Researcher: The target is a Fic family protein from Bacteroidota, and the site spans a helical surface and a loop at the end of the chain.

The target sequence: MITLIQAEKIHNILIDSFGGTKGIRDQGGLMSALSRPFQTFEGSDLYITVIEKAAALIESLINKHPFIDGNKRTGYVLMRLLLLDNGRALFQVSNQPL

The starting binder, a nanobody: QVQLVETGGGSVQAGDSLTLSCAASERTFAIINVGWYRQVPGKEREPVAALSLLDGRTNYADSVEGRFTISRDNAKNTMYLRMSSLKPEDTAVYYCAALGFNPELGLGAYWGQGTQVTVSS

Modelled complex:
Amino acid sequence: MITLIQAEKIHNILIDSFGGTKGIRDQGGLMSALSRPFQTFEGSDLYITVIEKAAALIESLINKHPFIDGNKRTGYVLMRLLLLDNGRALFQVSNQPL
Amino acid sequence: QVQLVETGGGSVQAGDSLTLSCAASERTFAIINVGWYRQVPGKEREPVAALSLLDGRTNYADSVEGRFTISRDNAKNTMYLRMSSLKPEDTAVYYCAALGFNPELGLGAYWGQGTQVTVSS
């Protein structure tokens, strides 16, 4: 699962590289969006495939606009990271090029 | 187009130290993870060291643990591999790689051209 801290670091990296204003406008909205892919009902995941999880993530981020700037760019990168590595290996270079 | 550029390769004697540098070109490029890989002719490219810019964690291949150190300049555009106690089996072409984002190309892996390191006994 992508954490609040990781999402904020991604946002900061993207703002530093491409411009805009850093900051979280709606922290509750951000936390809710990051949690949505991993929600459960009666002990079972609501979104089972990595594709379903990624869709839930980006939809929530776009709808909630939790950052001051760069919501679409940050949302895209977070979605792509989730797709690439199921969220657990986001922070390691694998034995294969990504 | 984003390019990574390795420098610092060369020929040294067993037991020597050598530091490799990797810098992104001036083009806009947001780096998330960085790493060093190496390839000996006739063998597959193998991971050597990796650094996550999100949490600062490092990983090393067992064969280099304790001898090699990956690090990064605070400016975010230069990565280093400090290699000490070099052995002839460390002879290889060394590549830097990054998981990064560019608005024109998207999120993906970006590679340098490689730099030769040769360690003589």
């Amino acid at each position: 699962m992508i954490t609040l801290i990781q999402a904020e670091k991604i946002h900061n990296i993207l703002i530093d590289s491409f411009g805009g204003t850093k900051g979280i406008r709606d922290q509750g909205g951000l936390m809710s969006a990051l949690s949505r892919p991993f929600q459960t009902f009666e002990g079972s995941d609501l979104y089972i495939t990595v594709i379903e999880k990624a869709a839930a993530l980006i939809e929530s981020l776009i709808n909630k606009h939790p950052f001051i700037d760069g919501n679409k760019r940050t949302g895209y990168v977070l979605m792509r990271l989730l797709l690439l590595d199921n969220g657990r290996a986001l922070f390691q270079v694998s034995n294969q090029p990504l | 187009q984003v390019q990574l550029v390795e420098t610092g390769g060369g020929s040294v004697q067993a037991g020597d130290s050598l530091t490799l540098s990797c810098a992104a070109s001036e083009r806009t490029f947001a780096i998330i993870n960085v790493g060093w890989y190496r390839q000996v002719p006739g063998k597959e490219r193998e991971p050597v060291a990796a650094l996550s810019l999100l949490d600062g964690r490092t990983n090393y291949a067992d064969s280099v643990e304790g001898r090699f150190t990956i690090s990064r300049d605070n400016a975010k555009n230069t990565m280093y591999l400090r290699m000490s106690s070099l052995k002839p089996e460390d002879t290889a072409v060394y590549y830097c790689a990054a998981l990064g984002f560019n608005p024109e190309l998207g999120l993906g892996a970006y590679w340098g051209q490689g730099t030769q390191v040769t360690v003589s006994s």

Modeller: Every structure and outcome here is a computed prediction, with no binding measurements behind it. Numbering is sequential along each chain, not an antibody scheme. Initially, binder Phe101 in CDR3 lies against target Leu14, Phe18, Arg73, Tyr76 and Val77, while CDR1 and CDR2 reach both the helices and the loop.

Researcher: The first step is S52Q with L107E. Binder Ser52 has no steady contact, while Leu107 rests on target Arg80 and Leu81. Is predicted binding stronger or weaker?

Modeller: Weaker, with no reliable pose. Glutamate might pair with arginine, but is probably a poor substitute in hydrophobic packing.

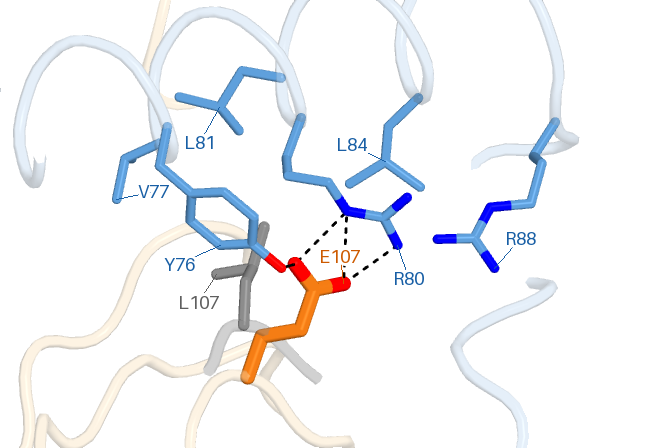
L107E near target Arg80 and Leu81, with the old side chain gray, the new one orange and target residues blue. Here and below, any dashes link polar atoms that lie close in one sampled model; the discussion ignores those that don't recur across predictions.

Researcher: Binder Asn33 meets target Phe91, and binder Leu54 touches target Ile10 and makes a backbone hydrogen bond to Lys9. Do N33W, S52Y and L54S favour binding or disfavour it?

Modeller: They're predicted to disfavour it, and the binder's placement is uncertain. Added aromatic bulk or the loss of leucine's packing could be responsible.

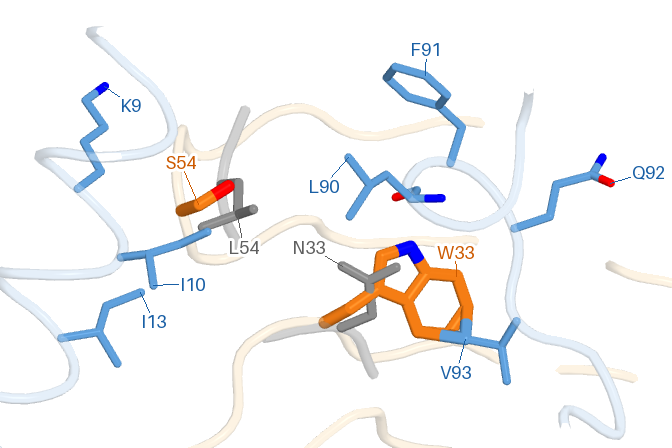
L54S and N33W near target Lys9, Ile10 and Phe91.

Researcher: Binder Ile32 sits on target Ile10 and Leu81, and binder Ala50 on target Val93. Would I32P with A50V hurt binding?

Modeller: Yes, it's predicted to hurt, and no clear pose emerges. Proline may distort CDR1, or valine may crowd the target's loop.

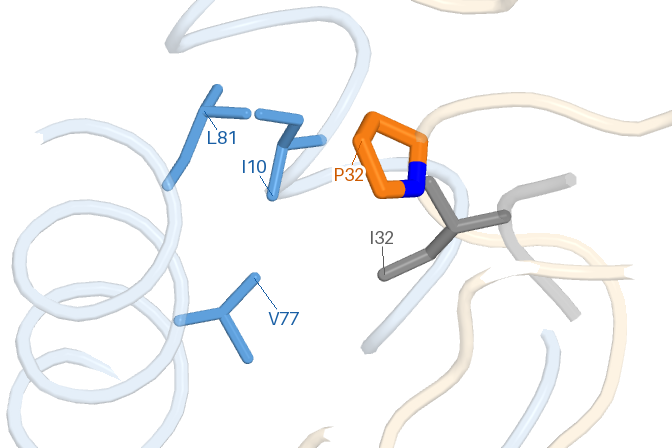
I32P near target Ile10, Val77 and Leu81.

Researcher: L107F with G108K changes the leucine on target Arg80 and Leu81, and a glycine that grazes target Leu98. Stronger binder, weaker binder, or no change?

Modeller: A weaker binder in the prediction, without a dependable pose. Both replacements add bulk, which CDR3 may not accommodate.

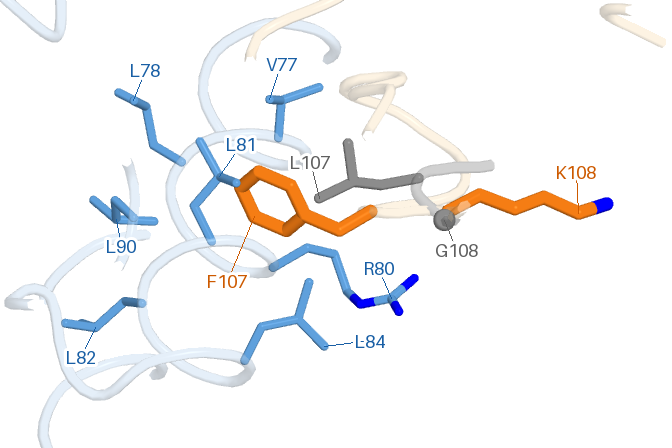
L107F and G108K laid onto the earlier pose, near target Arg80, Leu81 and Leu84.

Researcher: A30W and L54V alter the binder's contacts with target Phe18 and Ile10, respectively. Which word fits, stronger or weaker?

Modeller: Weaker, as modelled, and the binder can't be placed reliably. Tryptophan may be too large, or valine too short.

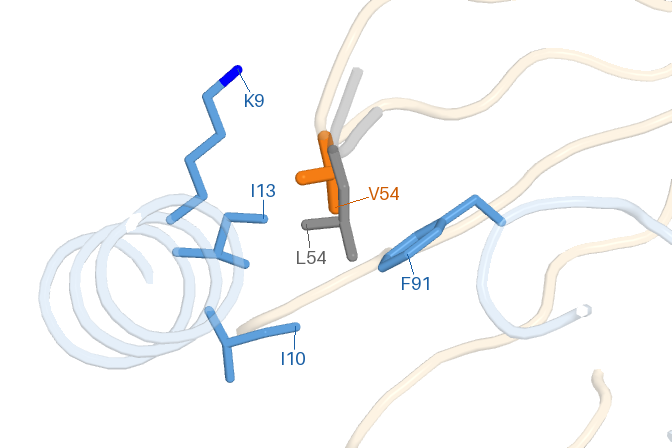
L54V laid onto the earlier pose, near target Lys9, Ile10 and Ile13.

Researcher: Binder Ala30 and Pro103 both lean on target Phe18, and binder Gly108 skims target Leu98. Do A30T, P103V and G108S favour binding?

Modeller: They're expected to disfavour it, with no settled pose. Replacing proline and glycine could change the shape of CDR3, though the threonine may matter too.

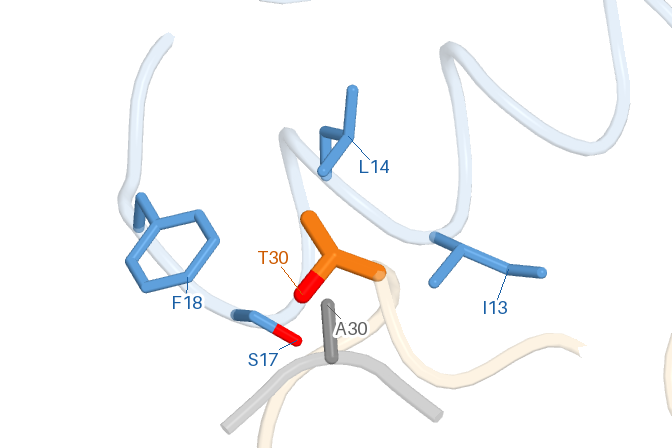
A30T laid onto the earlier pose, near target Ser17 and Phe18.

Researcher: Still on the starting design, binder Leu54 meets target Lys9 and Ile10, and binder Ala109 has no steady partner. Would L54I with A109T hurt?

Modeller: No, it's predicted to help, and this becomes the running best. The pose shifts: binder Ile54 packs against target Gln6, Lys9 and Ile10, while binder Ile32 leaves Ile10. Isoleucine's branching may suit this helix, although the binder's Thr109, still without a steady contact, could contribute indirectly.

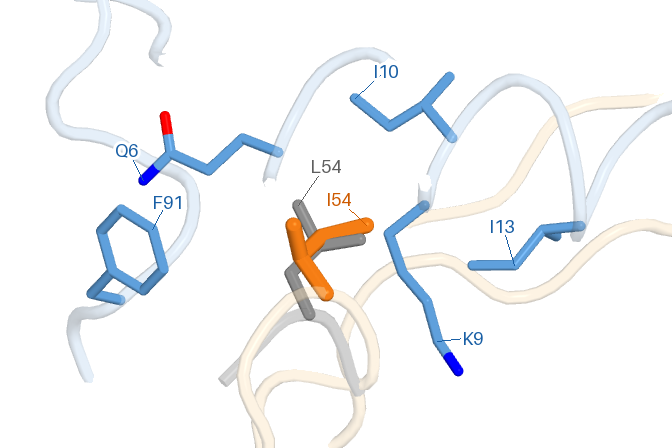
L54I near target Gln6, Lys9 and Ile10.

Researcher: Binder Phe29 now just brushes target Ser17 and Phe18, and binder Asn33 brushes target Ala89 through Gln92. Where do F29V and N33R belong: stronger, weaker, or no change?

Modeller: Stronger, by prediction, so both join the running best. Binder Arg33 forms a salt bridge with target Asp85 and lies against Phe91. Binder Val29 has no steady contact, and Thr28 loses its packing on target Phe18. Arginine's charge and reach plausibly explain the gain, but it isn't tried alone.

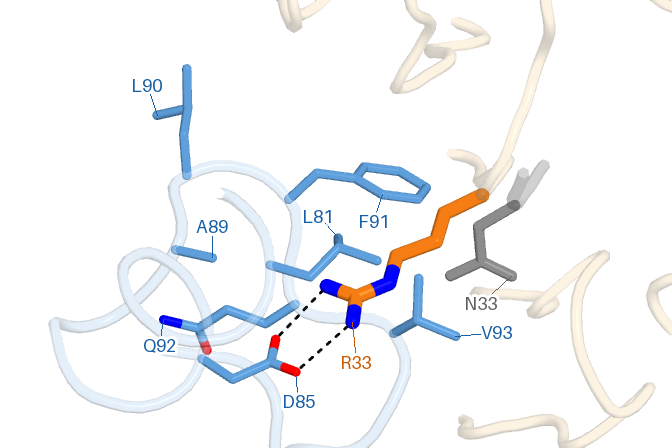
N33R near target Asp85 and Phe91.

Researcher: Binder Ala97 touches target Phe91, and binder Leu99 touches target Leu84. With A97W and L99A, is binding stronger or weaker?

Modeller: Far weaker, as computed. In a shifted pose, binder Trp97 meets target Gln96 and Pro97, and binder Ala99 meets target Leu98. Other loop contacts appear, but binder Arg33 loses its salt bridge and packing, which may outweigh them.

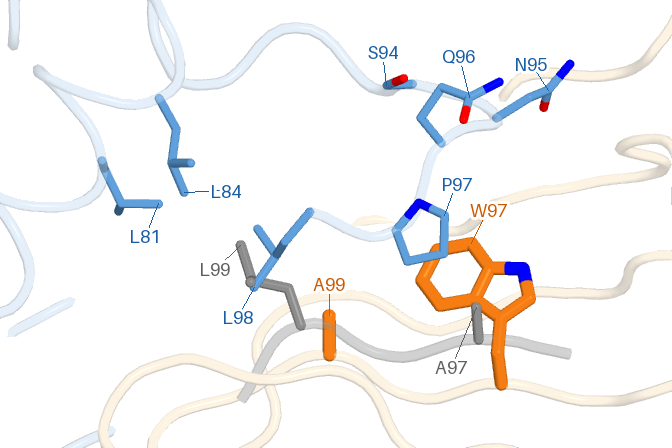
L99A and A97W near target Leu84, Gln96, Pro97 and Leu98.

Researcher: Binder Asp55 hydrogen-bonds to target Gln6, binder Phe101 fills the patch around target Phe18 and Val77, and binder Thr109 grazes target Leu90 and Phe91. Do D55E, F101N and T109H favour binding or disfavour it?

Modeller: They strongly disfavour it in the prediction, leaving no trustworthy pose. Swapping a well-packed ring for a small polar group is my main suspect, though the effects aren't separated.

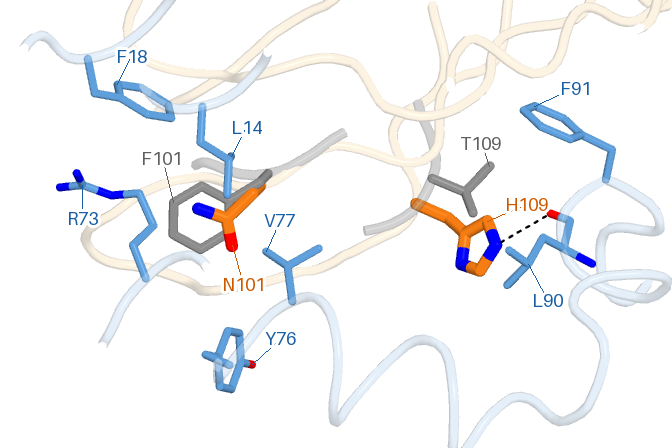
F101N and T109H near target Phe18, Tyr76, Val77 and Phe91.

Researcher: Binder Thr28 and Gly35 lightly touch target Phe18 and Phe91, respectively, and binder Leu51 has no steady contact. Would T28S, G35N and L51I hurt?

Modeller: Yes, they're predicted to hurt. Binder Ser28 and Ile51 have no steady partners, while binder Asn35 reaches target Leu98 and binder Ile32 regains target Ile10. These contacts don't explain the decline.

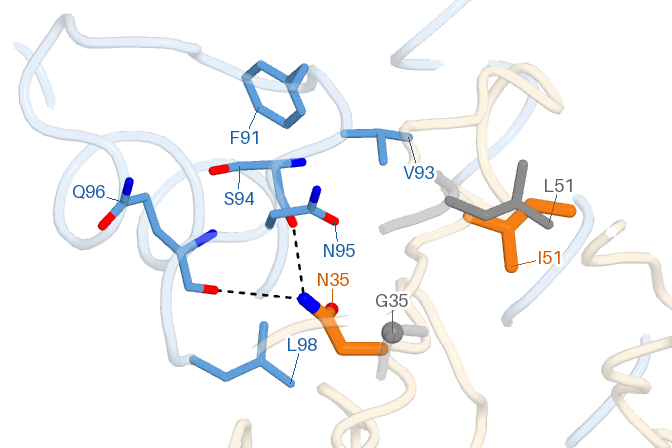
G35N and L51I near target Phe91, Val93 and Leu98.

Researcher: R33E, S52N and P103R replace the arginine paired with target Asp85, an unengaged serine, and the proline on target Phe18. Stronger binder, weaker binder, or no change?

Modeller: A much weaker binder, as modelled. Binder Glu33 keeps target Phe91 but loses the salt bridge. Binder Arg103 packs against target Phe18 and hydrogen-bonds to its backbone, yet sits near target Arg73. Charge repulsion at either position could contribute.

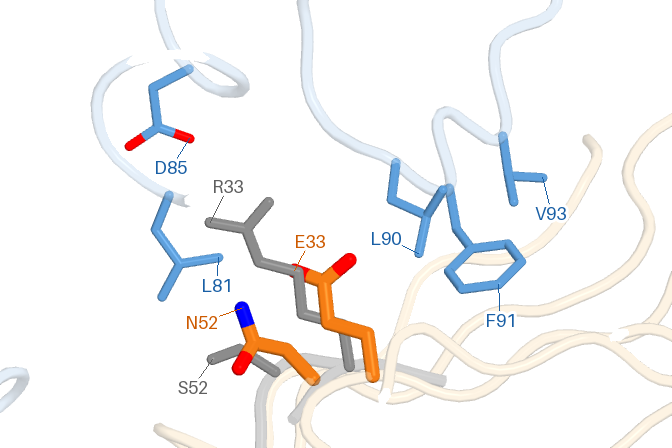
R33E and S52N near target Asp85, Phe91 and Val93.

Researcher: Binder Ile31 scarcely reaches target Ile13, and binder Leu51 holds no contact. Is binding stronger or weaker with I31L and L51V?

Modeller: Predicted weaker. The contacts are essentially unchanged and offer no explanation.

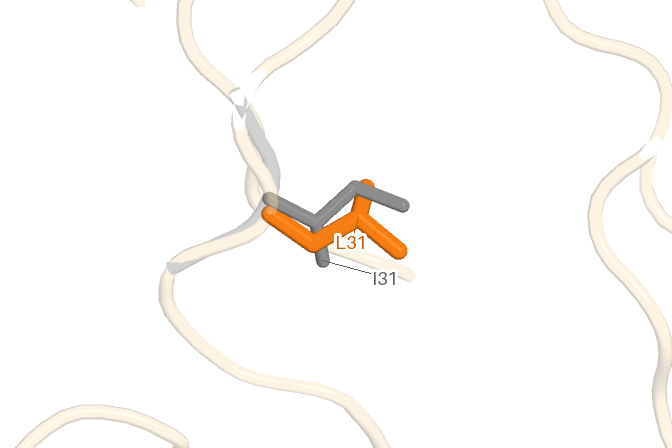
I31L, with no target residue close enough to be drawn.

Researcher: Binder Asn59 rests on target Val93, and binder Gly106 skims target Tyr76. Binder Leu107 makes backbone hydrogen bonds to target Tyr76 and Arg80, and packs against the latter. Do N59Y, G106L and L107E favour binding?

Modeller: They're computed to disfavour it. The pose moves, and binder Glu107 forms a salt bridge with target Arg80 and touches Leu84. But binder Tyr59 and Leu106 lack steady partners, and Ile54, Leu99 and Phe101 each lose some packing. The new charge pair apparently can't make up for that.

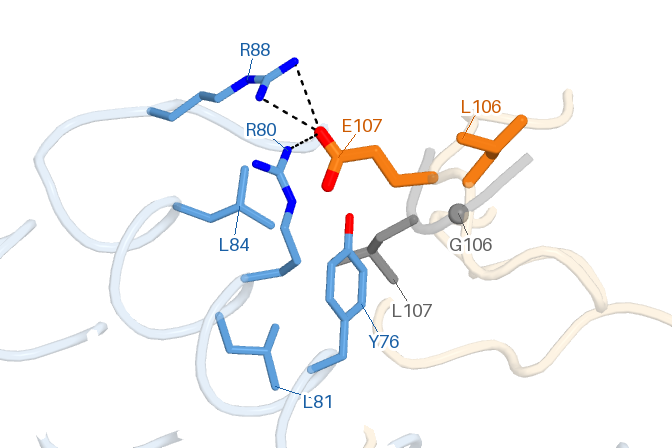
L107E and G106L near target Tyr76, Arg80 and Leu84.

Researcher: Binder Arg33 engages target Asp85 and Phe91, and binder Asp55 bonds to target Gln6. Would R33A with D55N hurt?

Modeller: Yes, it's predicted to hurt badly, with no reliable placement. Alanine can supply neither arginine's charge nor its reach, which probably matters, though D55N may share the blame.

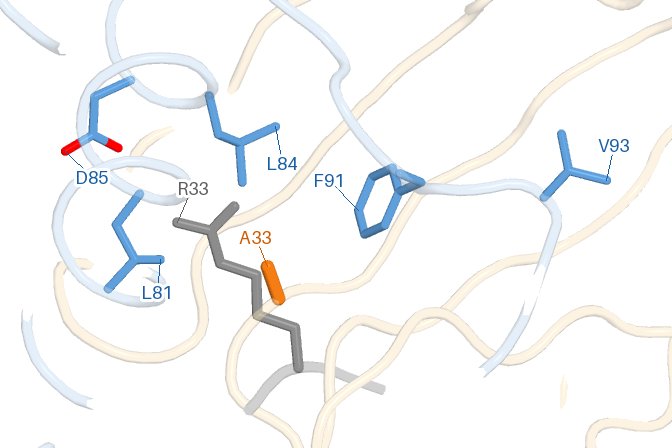
R33A near target Asp85 and Phe91.

Researcher: A97W, L99A and P103R together replace the binder residues on target Phe91, Leu84 and Phe18, respectively. Which bin: stronger, weaker, or no change?

Modeller: Stronger in the prediction, and all three enter the running best. The pose shifts, putting binder Trp97, Ala99 and Arg103 on target Pro97, Leu98 and Phe18, respectively. Binder Val29 gains a backbone hydrogen bond to target Ser17, and binder Phe101 gains target Arg80 and Leu81, while binder Arg33 gives up target Asp85 and Phe91.

Only P103R separates this from the A97W and L99A variant that fares so poorly, so it makes the difference in this background. It also appears in the much weaker R33E variant, so its value may depend on context. Perhaps it helps settle a pose that engages helices and loop together.

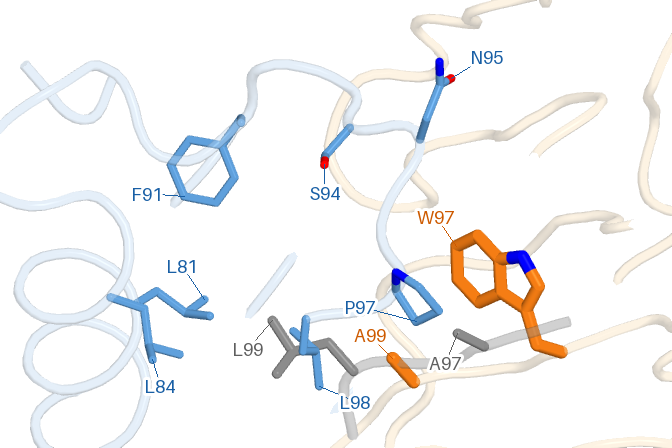
L99A and A97W near target Phe91, Pro97 and Leu98.

Researcher: Binder Ile54 now lies on target Gln6, Ile10 and Phe91, binder Asp55 grazes target Gln6 and Phe91, and binder Ala99 meets target Leu98. Stronger or weaker with I54L, D55K and A99L?

Modeller: Far weaker, as predicted, in another shifted pose. Binder Leu54 keeps target Gln6 and Ile10 but not Phe91, while binder Lys55 and Leu99 only brush target Asp85 and Leu98, respectively. Binder Tyr37 moves from target Pro97 to Val93, suggesting a disturbed fit to the loop.

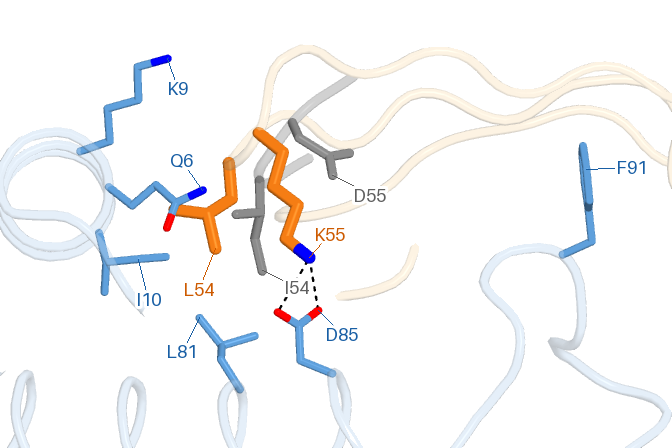
I54L and D55K near target Gln6, Ile10, Asp85 and Phe91.

Researcher: In the running best, binder Arg33 hydrogen-bonds to the backbone of target Pro97, and binder Thr58 just reaches target Val93. Do R33D and T58K favour binding or disfavour it?

Modeller: They're expected to disfavour it greatly, and no clear pose remains. Aspartate's side chain can't donate that hydrogen bond, a plausible cause, although the lysine's part is unknown.

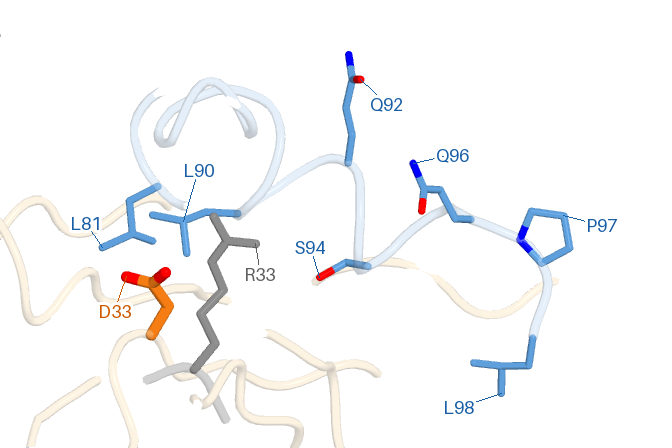
R33D near target Gln96, Pro97 and Leu98.

Researcher: Which design is best overall?

Modeller: The one carrying F29V, N33R, L54I, A97W, L99A, P103R and A109T. It is predicted to bind far better than the start, with moderate confidence in its interface.

Its sequence: QVQLVETGGGSVQAGDSLTLSCAASERTVAIIRVGWYRQVPGKEREPVAALSLIDGRTNYADSVEGRFTISRDNAKNTMYLRMSSLKPEDTAVYYCWAAGFNRELGLGTYWGQGTQVTVSS

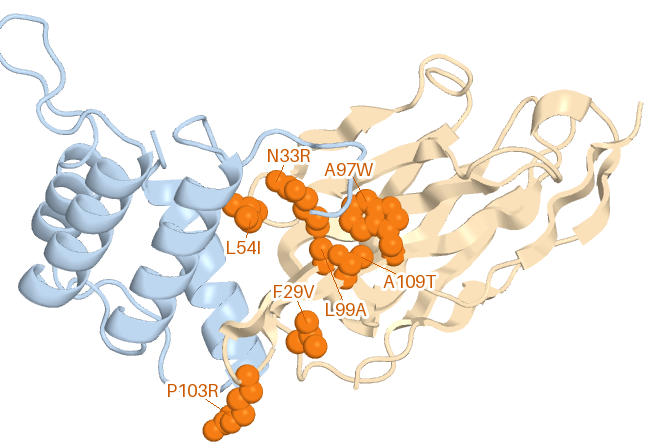
The whole final complex, with the target pale blue, the binder pale orange and the side chains that differ from the start as orange spheres.

Researcher: What does this target want from a binder?

Modeller: The predictions favour hydrophobic cover on the helices: an aromatic binder Phe101 on target Val77, Arg80 and Leu81, a branched binder Ile54 on target Gln6 and Ile10, binder Ile32 on target Leu81, and binder Leu105 on target Arg73 and Tyr76. Target Phe18 takes the binder's small Ala30 and long Arg103.

At the loop, they favour the binder's large Trp97 and small Ala99 against target Pro97 and Leu98, provided binder Arg103 accompanies them. Binder Tyr37, Thr109 and Trp111 also surround that proline. Binder position 33 appears to suit arginine, a long hydrogen-bond donor that finds a partner before and after the pose shifts.

They disfavour combinations that put an acid or alanine at binder position 33, a small polar residue at 54 or 101, proline at 32, or glutamate at 107. These replacements all come in groups, so each single-position preference remains an inference.